The target was a LysR substrate-binding domain from a protein of Pseudovibrio denitrificans. Its site combined an exposed strand edge, which offered backbone hydrogen bonds, with a largely hydrophobic surface on a helix and nearby strands.

Target sequence: MLLSEAVDMAIFAAPTCNASLDYMQITNMDVPLVISGGLLGKVAPSSLTRASLAQHPQIVVKSSDAQSPDSGLLSDAPKWFVTDLQAKKDLITSGLGWGRLPRHMIAQELTEGVLKPLPTLGDISLSICLARRGNHHLGLVASHIWNYFDGDHSFPA

The starting design was a 67-residue minibinder: SDKFAYEDENGVIKIEDKDKPSKIIIDKDKETGDFSIRFYDEDDNLLLSIEYKDGELTPSAYEVKSN

In silico complex, binder last:
């Protein structure tokens, strides 16, 4: 959290958001690790090893930071970089690699078996967090944002 | 322009509480968890938005036009 005297609020993604007086979770996203059924072929998802997965490229969105769902998975796998999530979905669905995709983008592909989840290798849920500067009276803008999300507890899944 | 919301080098959206916006409209999609925060001036011109969509969190700035 990098709040300063000039910055009154921040919005960011994190693996967890520990609610407090100055932090709250405002949404979350389930981000399964997936591979195409075609690329998986004869192999059951539960039997796929880290070594065998590393034989295929991880598809990664180019501007990923350390908080990205793509970071820290398999350091020895080749990585192919794309510009956005739709391109990532298209490449993975076409059988060119594997990676994390938000569940809401791929619900139909999961139901149809075009994409297969790899839960034993790590599904994650990301928290989207709102932070406010502590020990400071928020102005009208920041108060409105805070109060909106403070009254909203609906999250996906 | 006088941006009061921006993305830093770590992907964190930072917001400065300034007097420039006079109206804020926030929408959240219950099904996806997507949301938007739209900032307007007193004439209902869109100044800036913060969008969370399809797993991506980005700000967008708009210039105010007089015609």

All structures and effects on binding were computed, and none was measured by experiment. Each design was made from the best one so far, called the template, and compared with it.

The first design combined I15→N, D17→Y, I24→Y and K28→L in the binder. I15 had paired its backbone with target D8 and M9, D17 had hydrogen-bonded to target D8 and G139, I24 had rested on target V141 and H144, and K28 had formed a salt bridge with target D152. The set was expected to weaken binding greatly. No reliable pose emerged, perhaps because a hydrophobic contact and a charge pair were removed together.

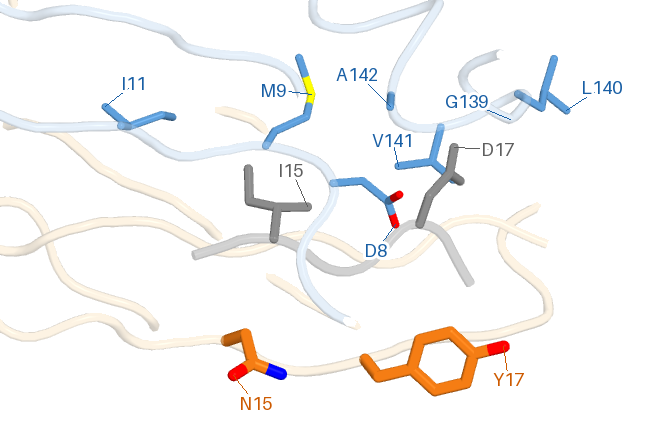
D17→Y and I15→N on the template's pose near target D8, M9 and V141, with old side chains gray, new ones orange and target residues blue. Here and below, any dashes link polar atoms that lie close in one sampled model; the text follows the consensus of the predictions, so the two can differ.

I13→S, D17→F, I24→F and F35→V came next. Binder I13 had paired with the backbone of target I11, and F35 had lain against target I26, T27, I128 and F149. Bearing these substitutions, the binder was predicted to bind far less strongly. Its placement was uncertain; valine may have left the space of the F35 ring unfilled, though no change was isolated.

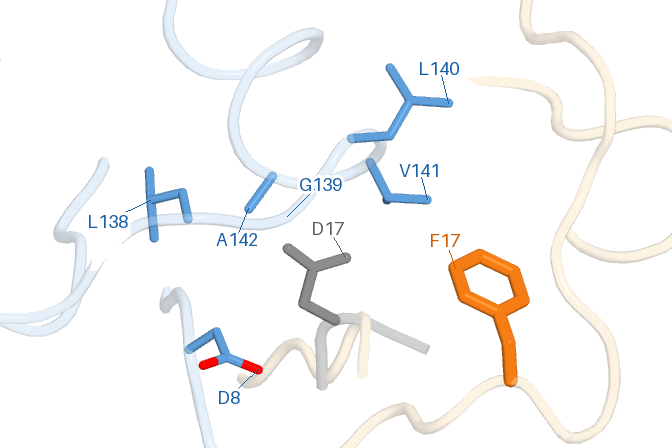
D17→F on the template's pose, near target D8, G139 and V141.

Another design carried Y6→R, E16→P, I37→E and D54→E. In that order, the old residues had grazed target V7 and contacted target A6, I145 with F149, and M105. The changes hurt predicted binding badly. No convincing complex formed, and a charge facing the hydrophobic helix at binder position 37 was one plausible cause.

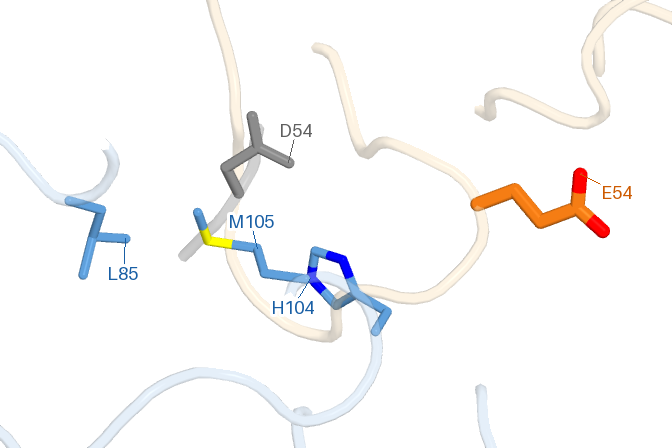
D54→E on the template's pose, near target L85, H104 and M105.

K14→F replaced a strand lysine that lay against target V7. Benchmarked against the template, the variant ranked lower for predicted binding. The ring touched target V7 and A10, and binder D17 and D54 gained hydrogen bonds, so the contacts did not explain the decline.

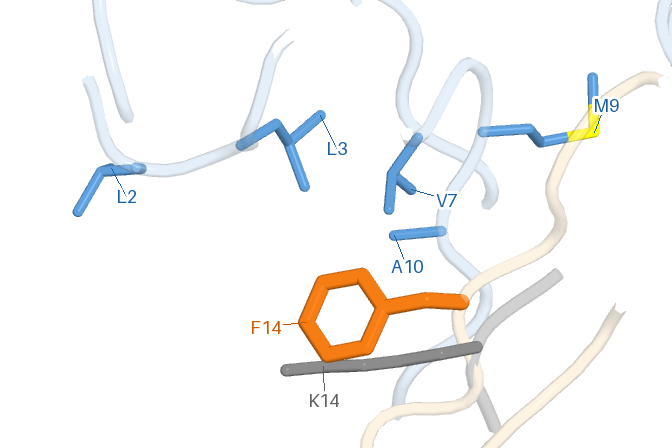
K14→F beside target V7, M9 and A10.

G55→F enlarged a loop residue that had only brushed target M29 and L85. Introducing it lowered modelled binding. The ring settled among target M29, V31, P69, L85 and P102, apparently suitable company, which left the loss unexplained.

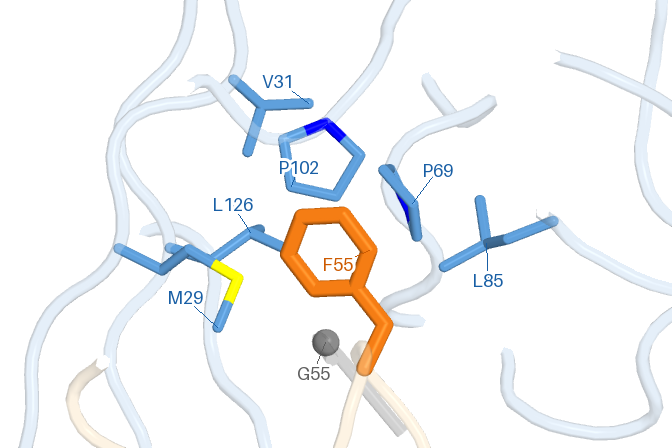
G55→F among target M29, V31, P69, L85 and P102.

D17→S, K30→L, G33→S and D34→T were then combined. Binder K30 had touched target S154, the G33 backbone had bonded to target T27, and D34 had no lasting partner. The set was expected to weaken binding sharply. No dependable pose was found; the close approach at G33 may have needed glycine, or the hydrogen bonding of D17 may have been missed.

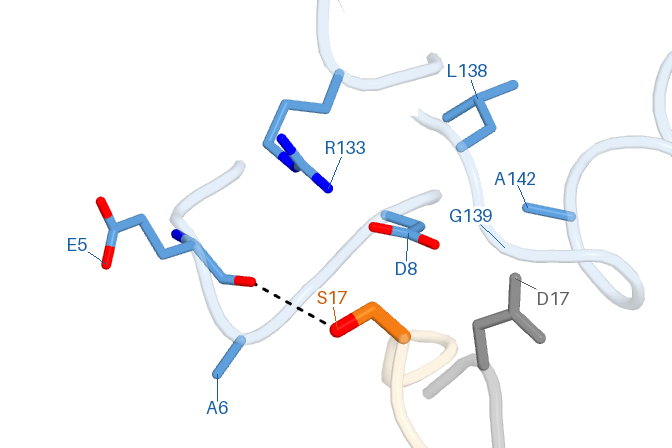
D17→S near target D8, G139 and A142.

E56→V removed a charge that had skimmed target L85. With this substitution the binder was predicted to bind about as strongly as before, and the template stayed. Valine found no steady partner, suggesting a peripheral position.

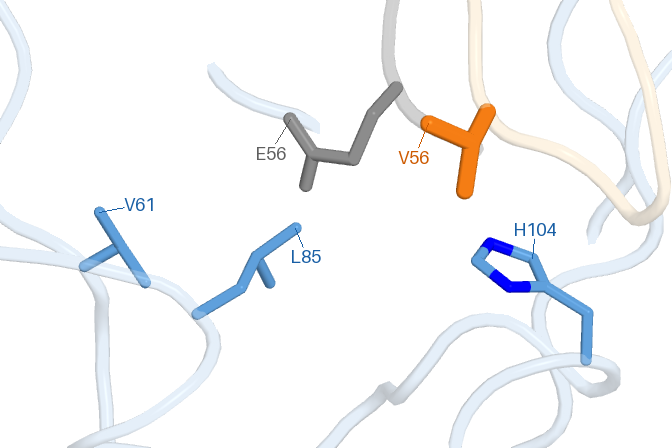
E56→V near target V61, L85 and H104.

E16→T shortened a loop residue resting on target A6. The change was roughly neutral for predicted binding and was not kept. Threonine still met target A6. Binder V12 gained target M1, while I15 lost its packing on target I11 and D17 lost hydrogen bonds, effects that may have offset each other.

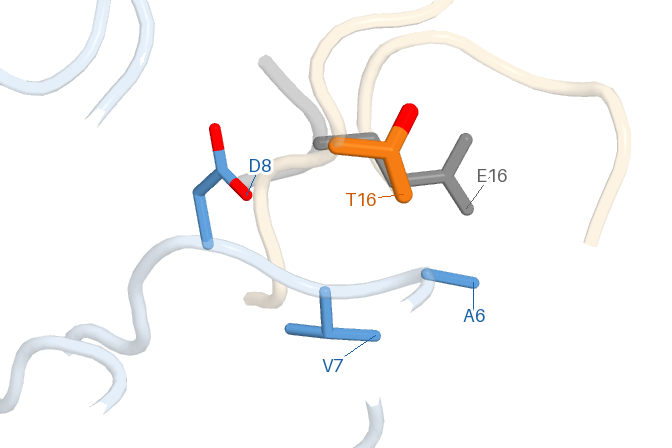
E16→T beside target A6, V7 and D8.

The next design joined D34→E and Y52→F to G55→F and E56→V. Binder Y52 had lain on target T27 and I128, whereas the other three had made little or no contact. Against the template, it ranked higher for predicted binding and became the new template. The pose shifted: F52 covered target T27, N28, M29 and H104, F55 reached target I11, F12 and I128, and E34 grazed target H104. The two rings may have suited this largely nonpolar surface as a pair, but no single change could be credited.

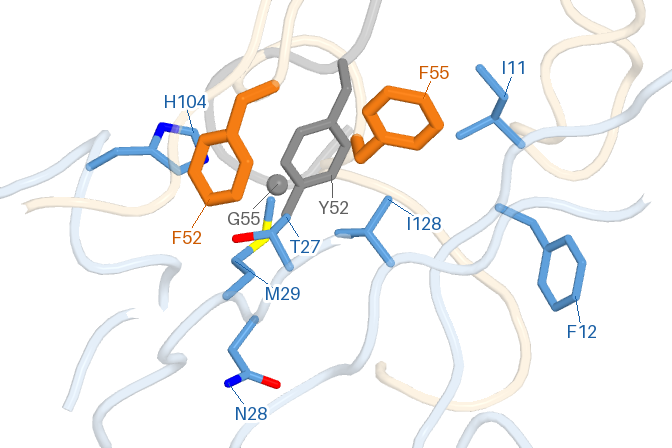
Y52→F and G55→F with target I11, F12, T27, M29, H104 and I128.

G11→A, E31→L, E34→D and F35→L were made on this new template. The first three positions had lightly touched target I11, P156 and H104, respectively, while F35 sat against target I26, T27, I128 and F149. Introducing them lowered predicted binding steeply. The binder had no well-defined pose. As with valine earlier, a smaller residue at position 35 was a suspect, again among other changes.

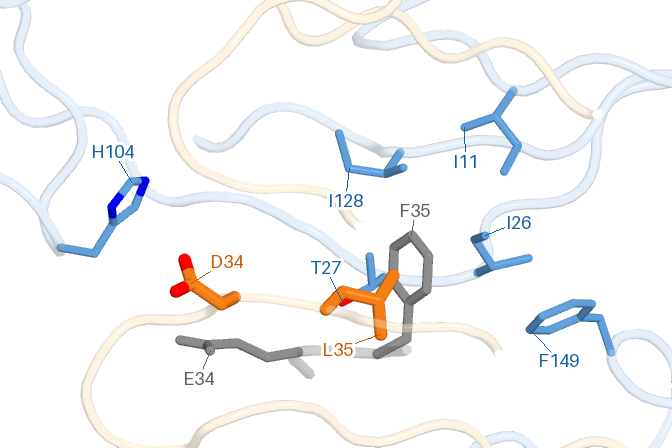
F35→L and E34→D on the template's pose, near target I26, T27, H104, I128 and F149.

I15→E, I24→V, I26→V and T58→S followed. Binder I15 had paired with the target's strand edge, I24 and I26 had lined its helix from V141 to F149, and T58 had no regular contact. The set was expected to weaken binding. In a shifted pose the valines stayed on the helix, but E15 touched only target V7, and backbone pairing vanished at binder positions 13 and 15. Glutamate probably suited target M9 and I11 poorly.

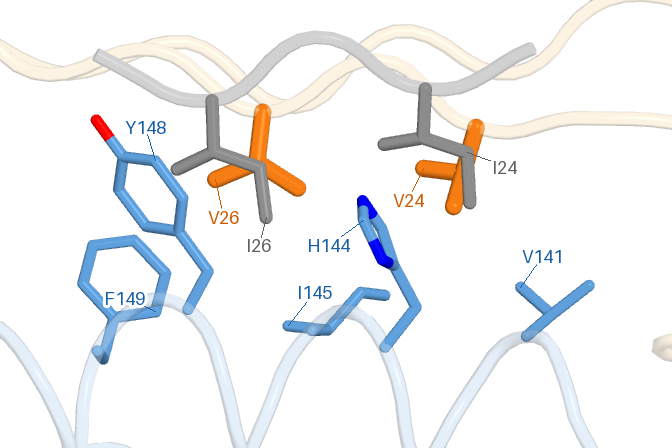
I26→V and I24→V against target V141, H144, I145, Y148 and F149.

T32→S, F39→L, F52→I and Y62→F formed another design. Binder T32 had grazed target P156, F39 had met target I145, F52 had spanned target T27 to M29 and H104, and Y62 had touched target V31 and L85. So altered, the binder was predicted to bind less strongly. The pose moved, L39 traded target I145 for V141, I52 kept only target M29 and H104, and F62 made glancing contacts. Smaller side chains may have covered the surface less well.

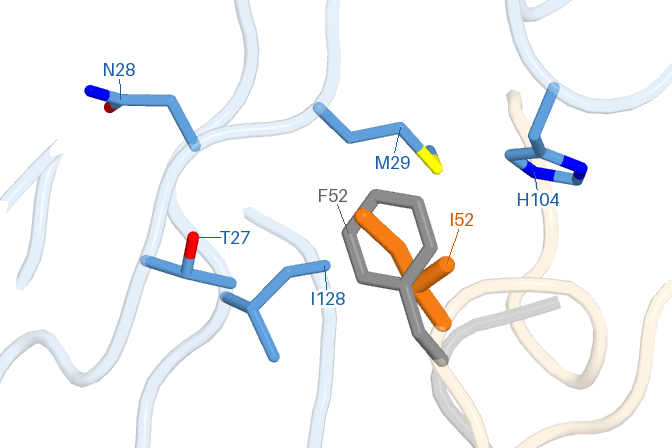
F52→I near target T27, N28, M29 and H104.

N10→M, I13→V, E16→W and F52→Y were tried together. Binder N10 had no stable partner, I13 had paired with target I11, E16 had lain on target A6 and V7, and F52 was placed as before. These changes hurt predicted binding severely. The binder shifted, Y52 retained target T27 and M29, and the other three made no lasting contact. Disengagement from the strand edge was a likely contributor.

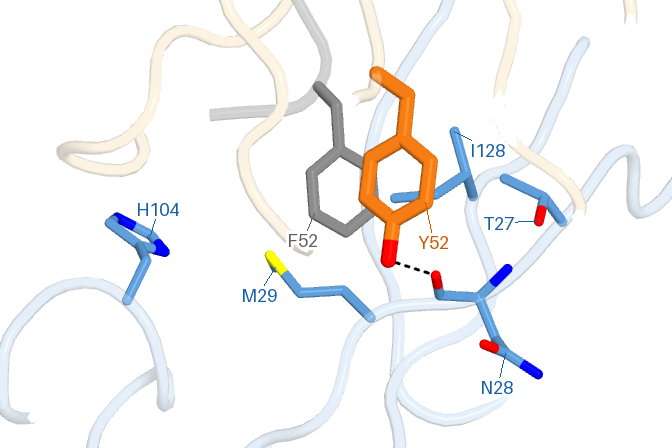
F52→Y near target T27, M29 and H104.

E63→K reversed a loop charge that had just reached target V60. Compared with the template, the variant ranked lower for predicted binding. Lysine held no contact, the pose shifted and binder V12 left target M1, but these observations gave no clear cause.

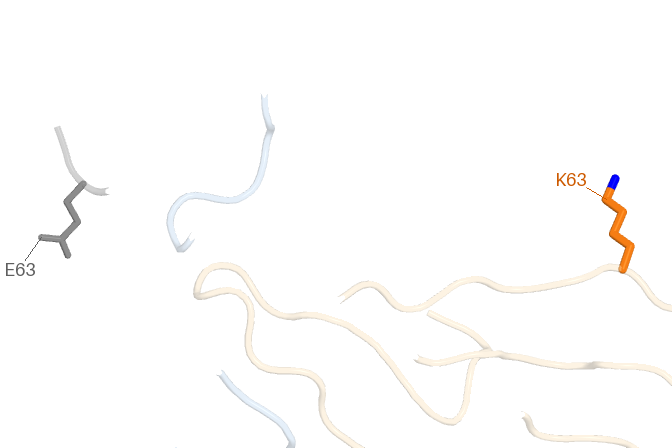
E63→K with the old binder laid onto the new pose and no target residue close enough to draw.

P21→S replaced a loop proline resting on target V141. Introducing it greatly lowered modelled binding. No trustworthy pose remained. Proline probably both stiffened the loop and gave the target valine a nonpolar partner, and serine would do neither.

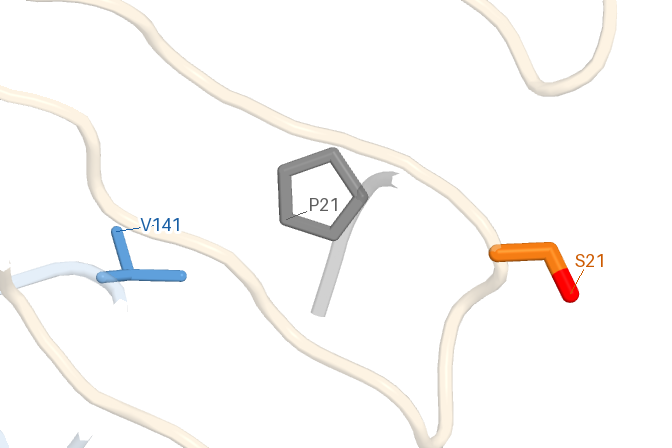
P21→S on the template's pose, beside target V141.

I26→L moved a side-chain branch at a binder position facing target H144, I145, Y148 and F149. It was expected to weaken binding greatly. Leucine kept only target I145 and Y148, the pose shifted, and binder K28 lost its salt bridge to target D152. Shape evidently mattered, and a β-branched residue probably fitted better, since valine had kept the contact with target F149.

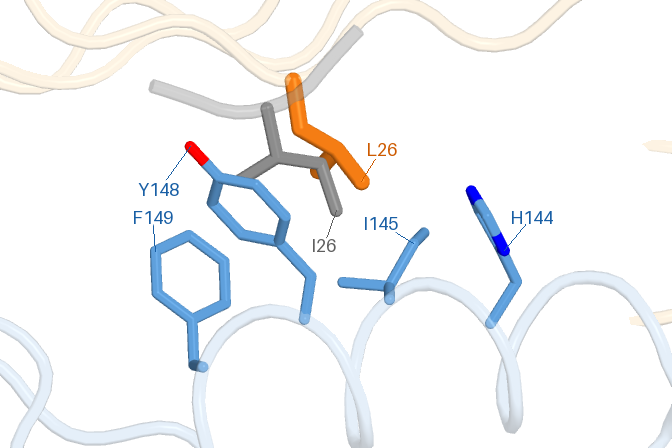
I26→L against target H144, I145, Y148 and F149.

E16→T was tried again, now where the glutamate lay on target A6 and V7. Bearing it, the binder was predicted to bind more strongly, and the change was kept. Threonine itself only skimmed target A6, D8 and V141. In the shifted pose, however, binder K14 gained target A10 and I15 gained target V141 and A142, while D17 lost hydrogen bonds. The benefit probably came from better seating of these neighbors, and it depended on the template.

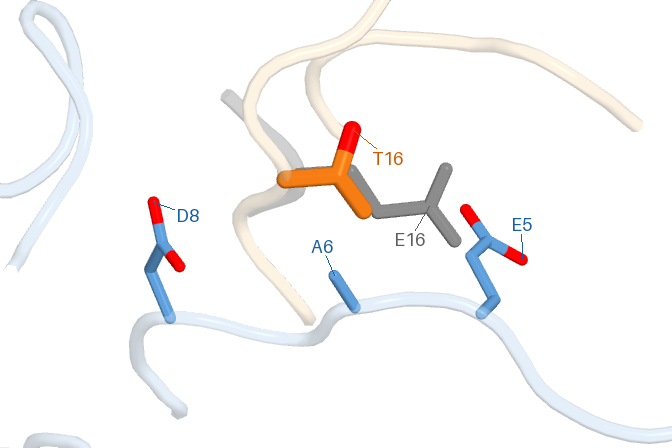
E16→T near target E5, A6 and D8, with the old binder laid onto the new pose.

This design was the best overall, carrying E16→T, D34→E, Y52→F, G55→F and E56→V. Its modelled interface was confident, and its predicted binding ranked far above that of the start.

Final sequence: SDKFAYEDENGVIKITDKDKPSKIIIDKDKETGEFSIRFYDEDDNLLLSIEFKDFVLTPSAYEVKSN

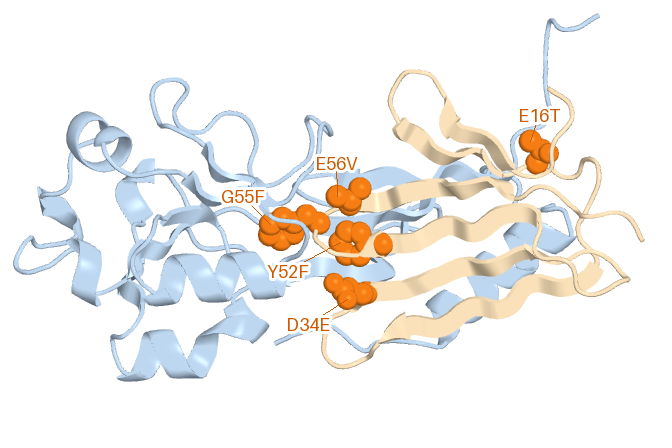
The final complex, with the target pale blue, the binder pale orange and side chains that differ from the start as orange spheres.

The predictions favored a binder that paired its backbone with target D8, M9 and I11 through I13 and I15, and covered the target helix from V141 to F149 with nonpolar side chains. That cover came from binder I15, P21, I24, I26, F35, I37 and F39, with the clearest evidence for proline at 21 and isoleucine at 26. Binder K28 supplied a positive partner for target D152. In the final pose, binder F52 lay on target T27, M29, L126 and I128, and F55 sat among target M29, V31, P69, L85, P102 and L126, although that ring was favored only alongside other changes. With these in place, threonine was preferred to glutamate at 16.

The predictions disfavored serine at binder position 21, leucine at 26, phenylalanine at 14 and lysine at 63. Less certainly, because they came in groups, they argued against polar or charged residues at 15 and 37 and smaller ones at 35. Added hydrophobic contact was not enough unless it suited the pose as a whole.